Client: The target is a uracil-DNA glycosylase-like domain-containing protein from Campylobacterota.

Target sequence: MKEEILNHPFKPIVFNDTKTLILGSFPSIKSFENNFYYAHPRNQFWKILEKLTGYPVNNRDQKIWLLKECKLGLWDMIGSCQRENSLDSSLEDEVVNDIPALLSAYPSIDKIAFTGKKAQALFETHFSYLEIERVYLPSPSPAYAAMTFEEKVVQYAEKLGMRPNEVTSTLGVRK

Starting minibinder: SELGRRIIEAFEQGNDKLFIALMRELYLSGPENLKAFSKVASKQPKEFQAWYAEVLSGVEDYMLDKADQ

This is the structural model for those sequences.
Amino acid sequence: MKEEILNHPFKPIVFNDTKTLILGSFPSIKSFENNFYYAHPRNQFWKILEKLTGYPVNNRDQKIWLLKECKLGLWDMIGSCQRENSLDSSLEDEVVNDIPALLSAYPSIDKIAFTGKKAQALFETHFSYLEIERVYLPSPSPAYAAMTFEEKVVQYAEKLGMRPNEVTSTLGVRK
Amino acid sequence: SELGRRIIEAFEQGNDKLFIALMRELYLSGPENLKAFSKVASKQPKEFQAWYAEVLSGVEDYMLDKADQ
Repeated sequence: MKEEILNHPFKPIVFNDTKTLILGSFPSIKSFENNFYYAHPRNQFWKILEKLTGYPVNNRDQKIWLLKECKLGLWDMIGSCQRENSLDSSLEDEVVNDIPALLSAYPSIDKIAFTGKKAQALFETHFSYLEIERVYLPSPSPAYAAMTFEEKVVQYAEKLGMRPNEVTSTLGVRK
Repeated sequence: SELGRRIIEAFEQGNDKLFIALMRELYLSGPENLKAFSKVASKQPKEFQAWYAEVLSGVEDYMLDKADQ
């Protein structure tokens, strides 16, 4: 049986004053190709943050600026794993990223926010002993249709402790 | 398989809602069927593979969320 070893392709995005670390499970194929987080054009992550903050997300520099201004960091739970192929959802021999080391290096981080249940479950399995506030963000995949885009914006605002801008508040009220 | 064929056709037609619904059916059909189709999916164009992976991650989170309720 052939197994494909996958390594997380890029570093966490964190700053000296980052307050909230946003954790996914593992990067998508499009994120691997573009060497950047949540890179699929139909993924809602950056659109949610744009709507919530009013900062533009048209390119990598704008996305990094948004994270910096909002005191947000990005990483994923899994640092390496094995699959039969890159589309195989069954992960084997997962090696999680050293989240405790990152938190020690960036002590300003006092909250972790998970983008989806898989990331949350991995954290609970490996790092339940850590005493840090943890919140759940609904998956930014459009296939997570338990709530609308506007409902996700409201949830992100609440869980990240951020006040949505006027345009985002207006849209959230409508849906 | 018939389900797999329908998934590929939904992608070719640009029918995102149908694609997502069929991916949920694939997920619910069990891990063996999902794994078998992943091999078929890996032979499709890169655009298909990227969308497939994006949808699958959301379906997994949706199903895990429902299991917690």

Consultant: All structures and binding outcomes here are computed, not measured.

Client: How would you describe the impact of Arg24Tyr, Ser57Glu and Val59Gly on binding?

Consultant: Negative, most likely, with no reliable pose predicted. Arg24 in binder helix 2 and Val59 in helix 4 only graze target Ala143, while Ser57 grazes target Ser141. Such light contacts explain little, though glycine may destabilize the helix. The starting design remains the template.

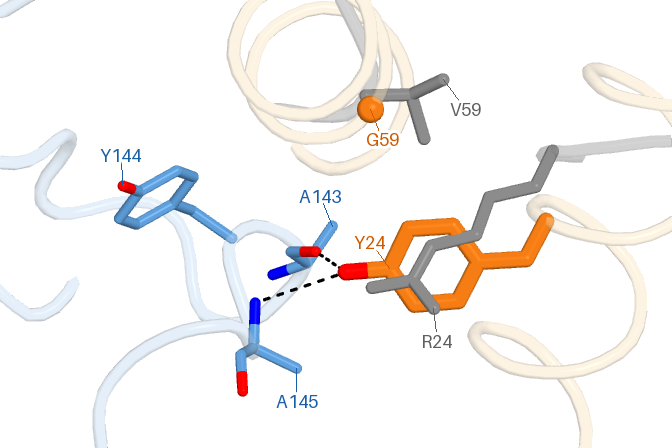
Arg24Tyr and Val59Gly near target Ala143 and Ala145, with old side chains gray, new ones orange and target residues blue. Throughout, dashed lines are the polar contacts of just the one model drawn; the text counts only contacts that most of the models share.

Client: Is binding lost with Ile20Trp, Lys35Asn and Val55Leu?

Consultant: Yes, predicted binding declines sharply, leaving no dependable pose. Binder Ile20 and Val55 rest against target Ala143, where larger residues may not fit. Neutral asparagine also cannot reproduce the salt bridges from Lys35, in helix 3, to target Glu84 and Asp88.

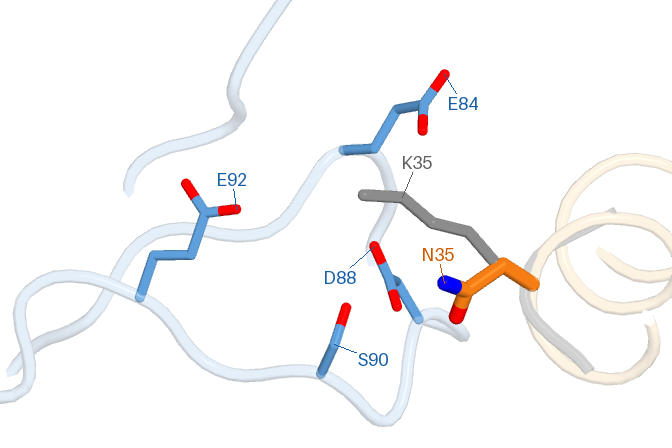
Lys35Asn, overlaid on the template's pose, near target Glu84 and Asp88.

Client: Is the Ala50Val, Tyr52His, Leu56His mutant predicted to strengthen or weaken binding?

Consultant: Predicted to weaken it. Along helix 4, Val50 packs more closely against target Ile29, Lys30 and His40, His52 keeps target Leu87, and His56 adds a hydrogen bond to target Ser89. However, helix 3 loses its links to target Asp88 and Asn85, which may outweigh those gains.

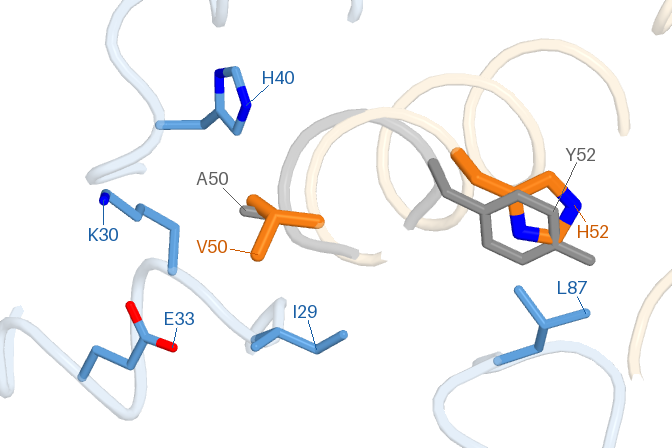
Ala50Val and Tyr52His with target Ile29, Lys30, His40 and Leu87.

Client: How do Lys39Arg, Trp51Leu and Tyr62Asp affect binding?

Consultant: Negatively, most likely, and the modelled placement becomes uncertain. Arginine keeps the charge that pairs binder Lys39 with target Glu84. The other substitutions remove aromatic rings: Trp51 lies against target His40, Arg42 and Pro142, and Tyr62 against target Tyr144 and Ala146. Either removal could be costly.

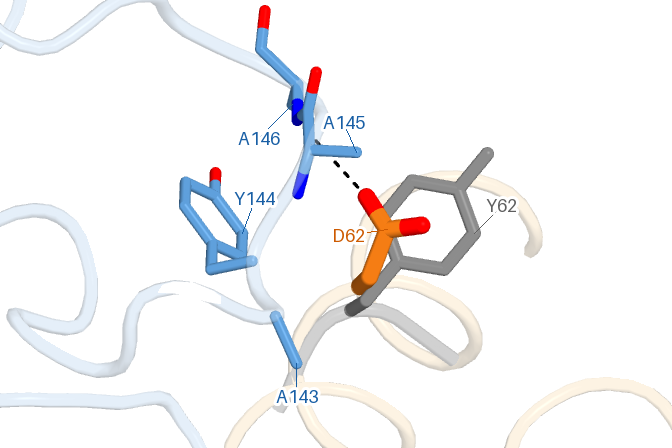
Tyr62Asp beside target Tyr144 and Ala146.

Client: Is binding lost with Tyr62Glu?

Consultant: No, predicted binding improves, and this mutant becomes the template. Glutamate in helix 4 still touches target Tyr144 but gives up Ala146. The ring appears dispensable, although the contacts do not explain the gain.

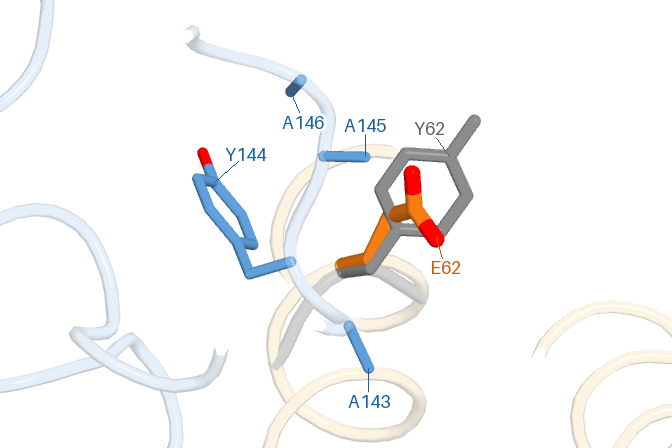
Tyr62Glu beside target Tyr144 and Ala146.

Client: Are Val55Ala and Asp61Glu predicted to strengthen or weaken binding?

Consultant: Predicted to strengthen it, so both carry forward. Ala55 now only brushes target Ala143. Glu61, like the aspartate, hydrogen-bonds to the backbone of target Lys117 and Lys118, though the bond to target Ser139 disappears. Less bulk at 55 or more reach at 61 may help helix 4 settle.

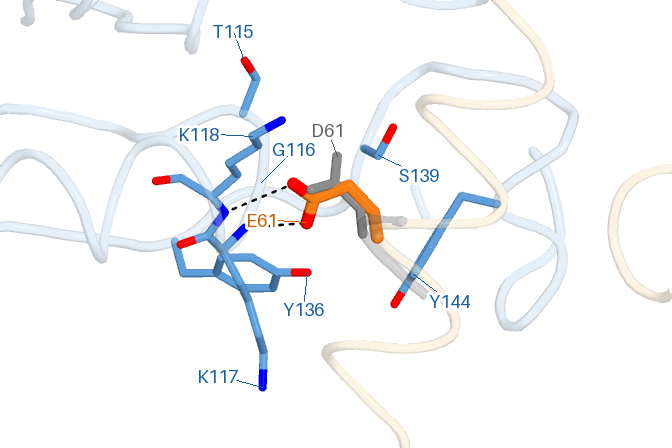
Asp61Glu with target Gly116, Lys117, Lys118 and Ser139.

Client: How would you describe the impact of Glu60Ser?

Consultant: Strongly negative, most likely, with no credible pose predicted. Binder Glu60 packs against target Lys118 and forms a salt bridge with it. Serine is short and uncharged, so it probably supplies neither interaction.

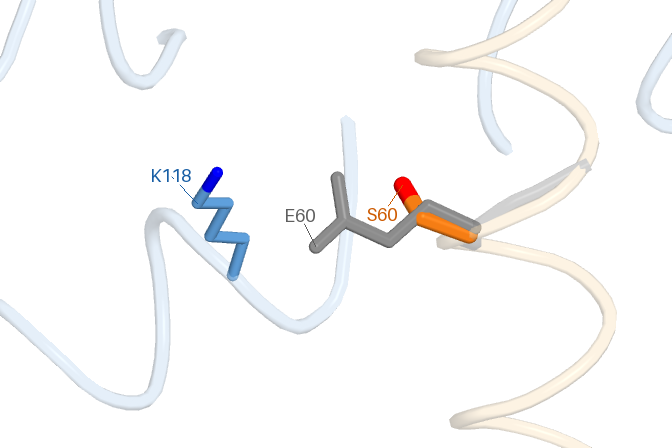
Glu60Ser, overlaid on the template's pose, near target Lys118.

Client: Is binding lost with Lys39Arg alone?

Consultant: No, predicted binding is preserved, and the template keeps lysine. Arginine retains the salt bridge to target Glu84 and adds packing there and on target Met1, without clear benefit. This suggests that Trp51Leu or Tyr62Asp caused the earlier decline.

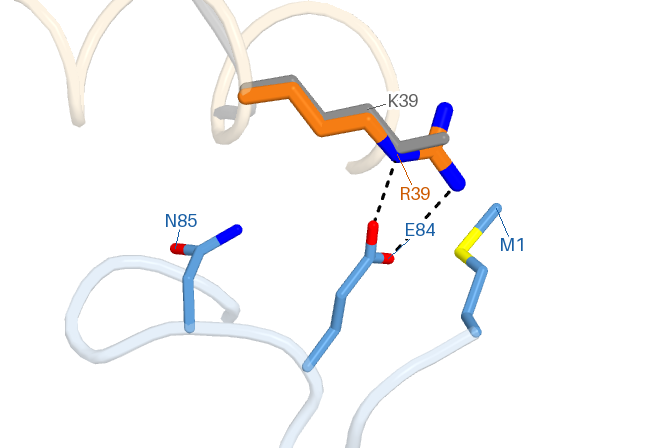
Lys39Arg with target Met1 and Glu84.

Client: Is the Ile20Phe, Lys35Tyr, Glu61Asp mutant predicted to strengthen or weaken binding?

Consultant: Predicted to weaken it greatly, with no trustworthy placement. Asp61 already bonded to the target backbone in the starting design, so crowding at target Ala143 by Phe20, or losing Lys35's salt bridges, seems the likelier cause.

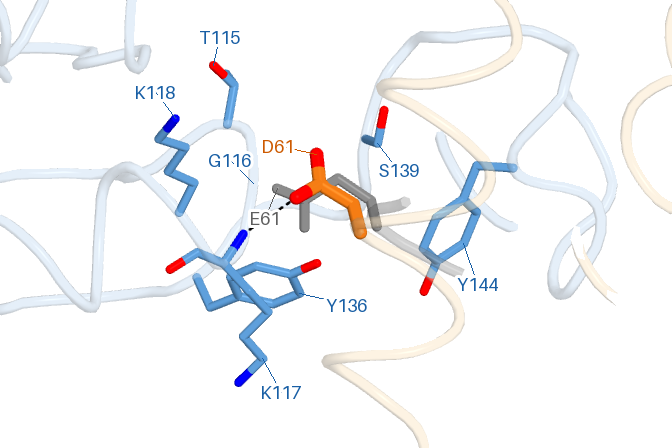
Glu61Asp with target Gly116, Lys117, Lys118 and Ser139.

Client: What is the impact of Ser38Tyr with Trp51Leu?

Consultant: Strongly negative, most likely, and the model finds no settled pose. Ser38 in helix 3 sits against target Leu87, where tyrosine may be too bulky. Leu51 offers less surface than tryptophan for target His40, Arg42 and Pro142. Their effects cannot be separated.

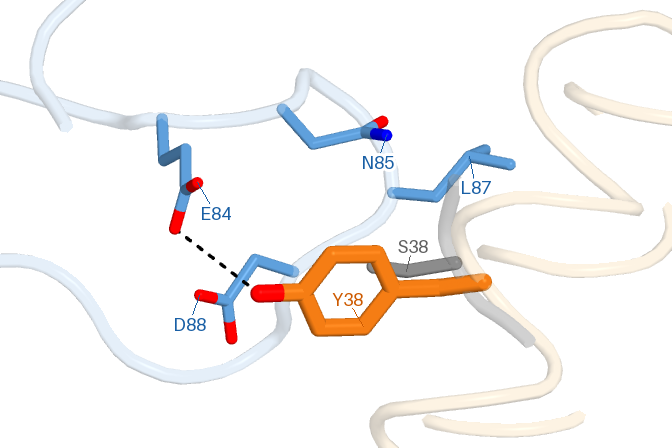
Ser38Tyr near target Asn85 and Leu87.

Client: Is binding lost with Ala53Tyr and Glu54Thr?

Consultant: Yes, predicted binding falls steeply. Binder residue 53 trades target Ile29 for Leu87. Thr54 keeps the backbone hydrogen bond to target Ser141 but loses His40 and Asn43, probably for lack of reach. Salt bridges to target Asp88 and Lys118 also vanish, suggesting that the binder shifts.

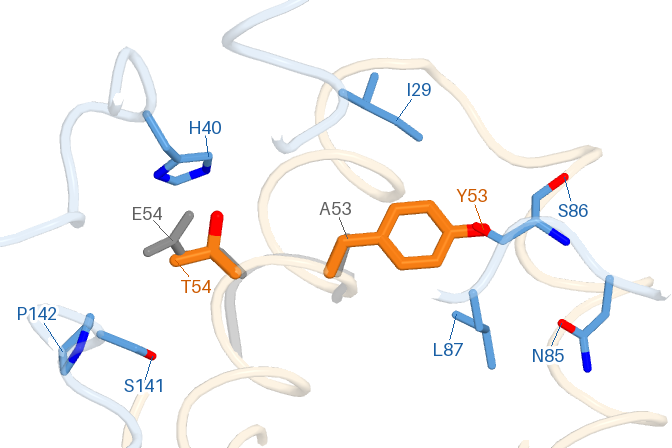
Ala53Tyr and Glu54Thr with target Ile29, His40, Leu87 and Ser141.

Client: Are Ala50Arg and Glu60Val predicted to strengthen or weaken binding?

Consultant: Predicted to weaken it. Arg50 gains a salt bridge to target Glu33 but brings positive charge close to target Lys30, which alanine simply touched. Val60 loses target Lys118, again suggesting that an acid belongs there.

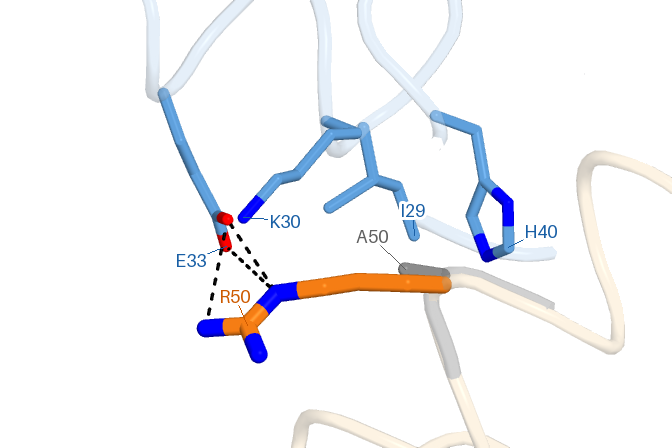
Ala50Arg with target Lys30 and Glu33.

Client: How would you describe the impact of Val40Leu, Asp65Ala and Asp68Glu?

Consultant: Positive, most likely, and all three join the template. Binder position 40 makes no lasting target contact either way. Ala65 still touches target Tyr144 but gives up hydrogen bonds to it and Tyr136, plus a salt bridge to target Lys117. Glu68 keeps its own bridge to Lys117 and adds packing, while binder Glu62 reaches target Ala146. One longer acid may suit that lysine better than two short ones, but no substitution is isolated.

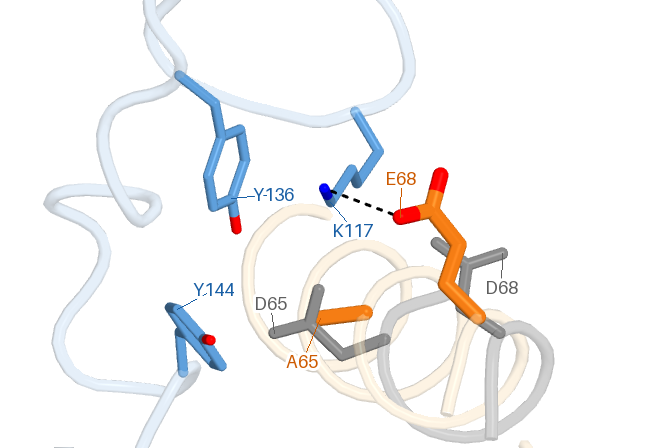
Asp65Ala and Asp68Glu with target Lys117, Tyr136 and Tyr144.

Client: Is binding lost with Gly58Ile?

Consultant: Yes, predicted binding drops severely, without a convincing pose. Gly58 in helix 4 skims target Ser139, Ser141, Ala143 and Tyr144. A branched side chain probably collides with this loop, so even a lightly touching position can matter.

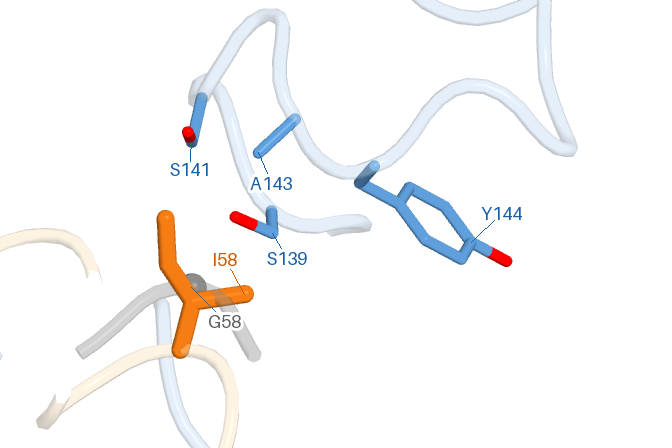
Gly58Ile facing target Ser139, Ser141, Ala143 and Tyr144.

Client: Is the Leu56Gln, Gly58Ile, Glu61Tyr mutant predicted to strengthen or weaken binding?

Consultant: Predicted to weaken it greatly, with the placement unresolved. Gly58Ile alone does as much, so this says little about replacing Leu56, which rests on target Ser89, or Glu61, which holds the target backbone.

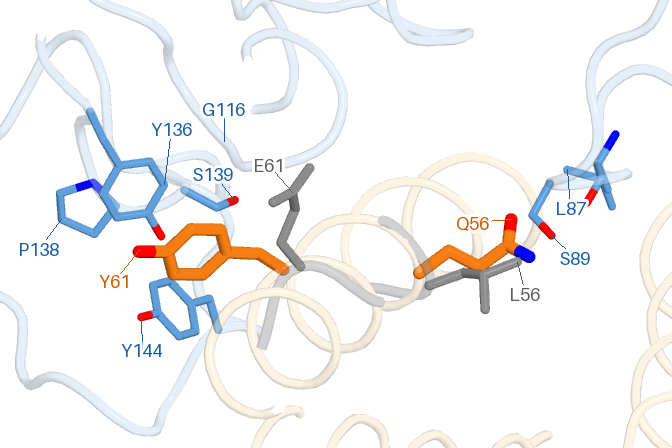
Leu56Gln and Glu61Tyr, overlaid on the template's pose, near target Ser89, Gly116 and Ser139.

Client: How do Leu34Ile and Glu54Asp affect binding?

Consultant: Negatively, most likely. Position 34 in helix 3 loses only a faint contact with target Ser89. Asp54 keeps target His40 and Ser141 but loses Asn43, as threonine did. Glutamate's length appears useful even when charge is conserved.

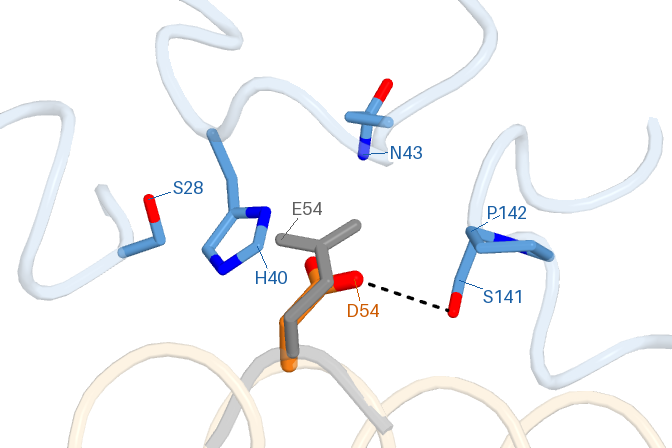
Glu54Asp with target His40, Asn43 and Ser141.

Client: Is binding lost with Ala55Gly and Glu61Trp?

Consultant: Yes, predicted binding declines heavily, and no firm pose emerges. Glycine, facing target Ala143, may loosen helix 4. Tryptophan lacks the carboxylate that accepts hydrogen bonds from the backbone of target Lys117 and Lys118, and may crowd that spot.

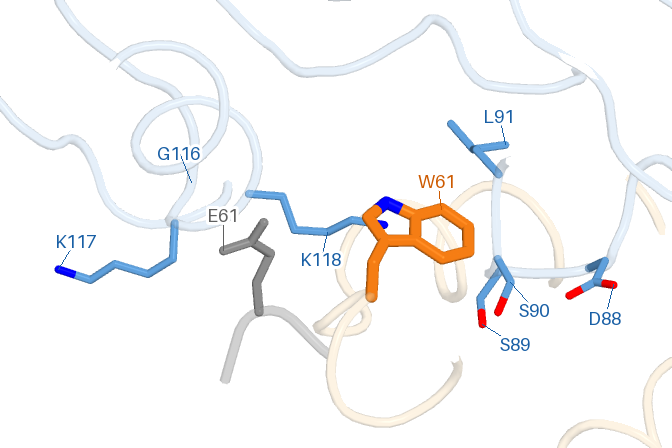
Glu61Trp, overlaid on the template's pose, near target Gly116, Lys117 and Lys118.

Client: Are Trp51Asn and Glu60Asp predicted to strengthen or weaken binding?

Consultant: Predicted to weaken it greatly. Asn51 swaps broad packing on target His40, Arg42 and Pro142 for a hydrogen bond to Arg42. Asp60 keeps the salt bridge to target Lys118 but loses the packing. Polar contacts apparently do not make up for the lost surface.

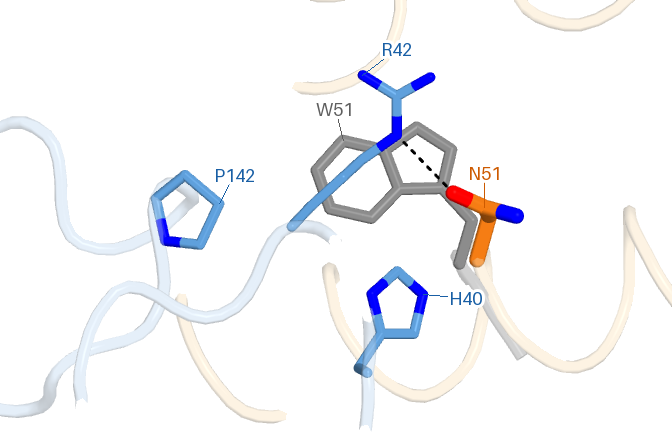
Trp51Asn with target His40, Arg42 and Pro142.

Client: Which design is best overall?

Consultant: The template carrying Val40Leu, Val55Ala, Asp61Glu, Tyr62Glu, Asp65Ala and Asp68Glu. It is predicted to bind far better than the starting design, with a confidently modelled interface.

Final sequence: SELGRRIIEAFEQGNDKLFIALMRELYLSGPENLKAFSKLASKQPKEFQAWYAEALSGVEEEMLAKAEQ

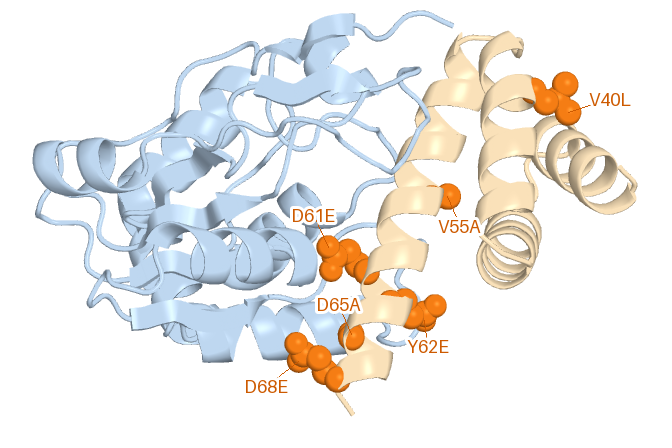
The final complex, with the target pale blue, the binder pale orange and side chains that differ from the start as orange spheres.

Client: What does this target want from a binder?

Consultant: The predictions favor a helix 4 rich in glutamates: Glu54 for target His40 and Asn43, Glu60 for Lys118, Glu61 for the Lys117 and Lys118 backbone, Glu62 beside Tyr144, and Glu68 for Lys117. They also favor a broad aromatic at 51, and little bulk at 55 and 58 against the target loop around Ala143.

The best design also keeps Ser38, Gln49 and Tyr52 against target Leu87, and modest hydrophobic residues at 20, 53 and 56. Salt bridges join its Asp16 to target Arg42 and its Lys35 to target Glu84.

The predictions argue most directly against bulk at 58 and losing the acid at 60. Evidence from combined substitutions also discourages shrinking Trp51 or Glu54, neutralizing Lys35, and placing aromatics at 20, 38, 53 or 61.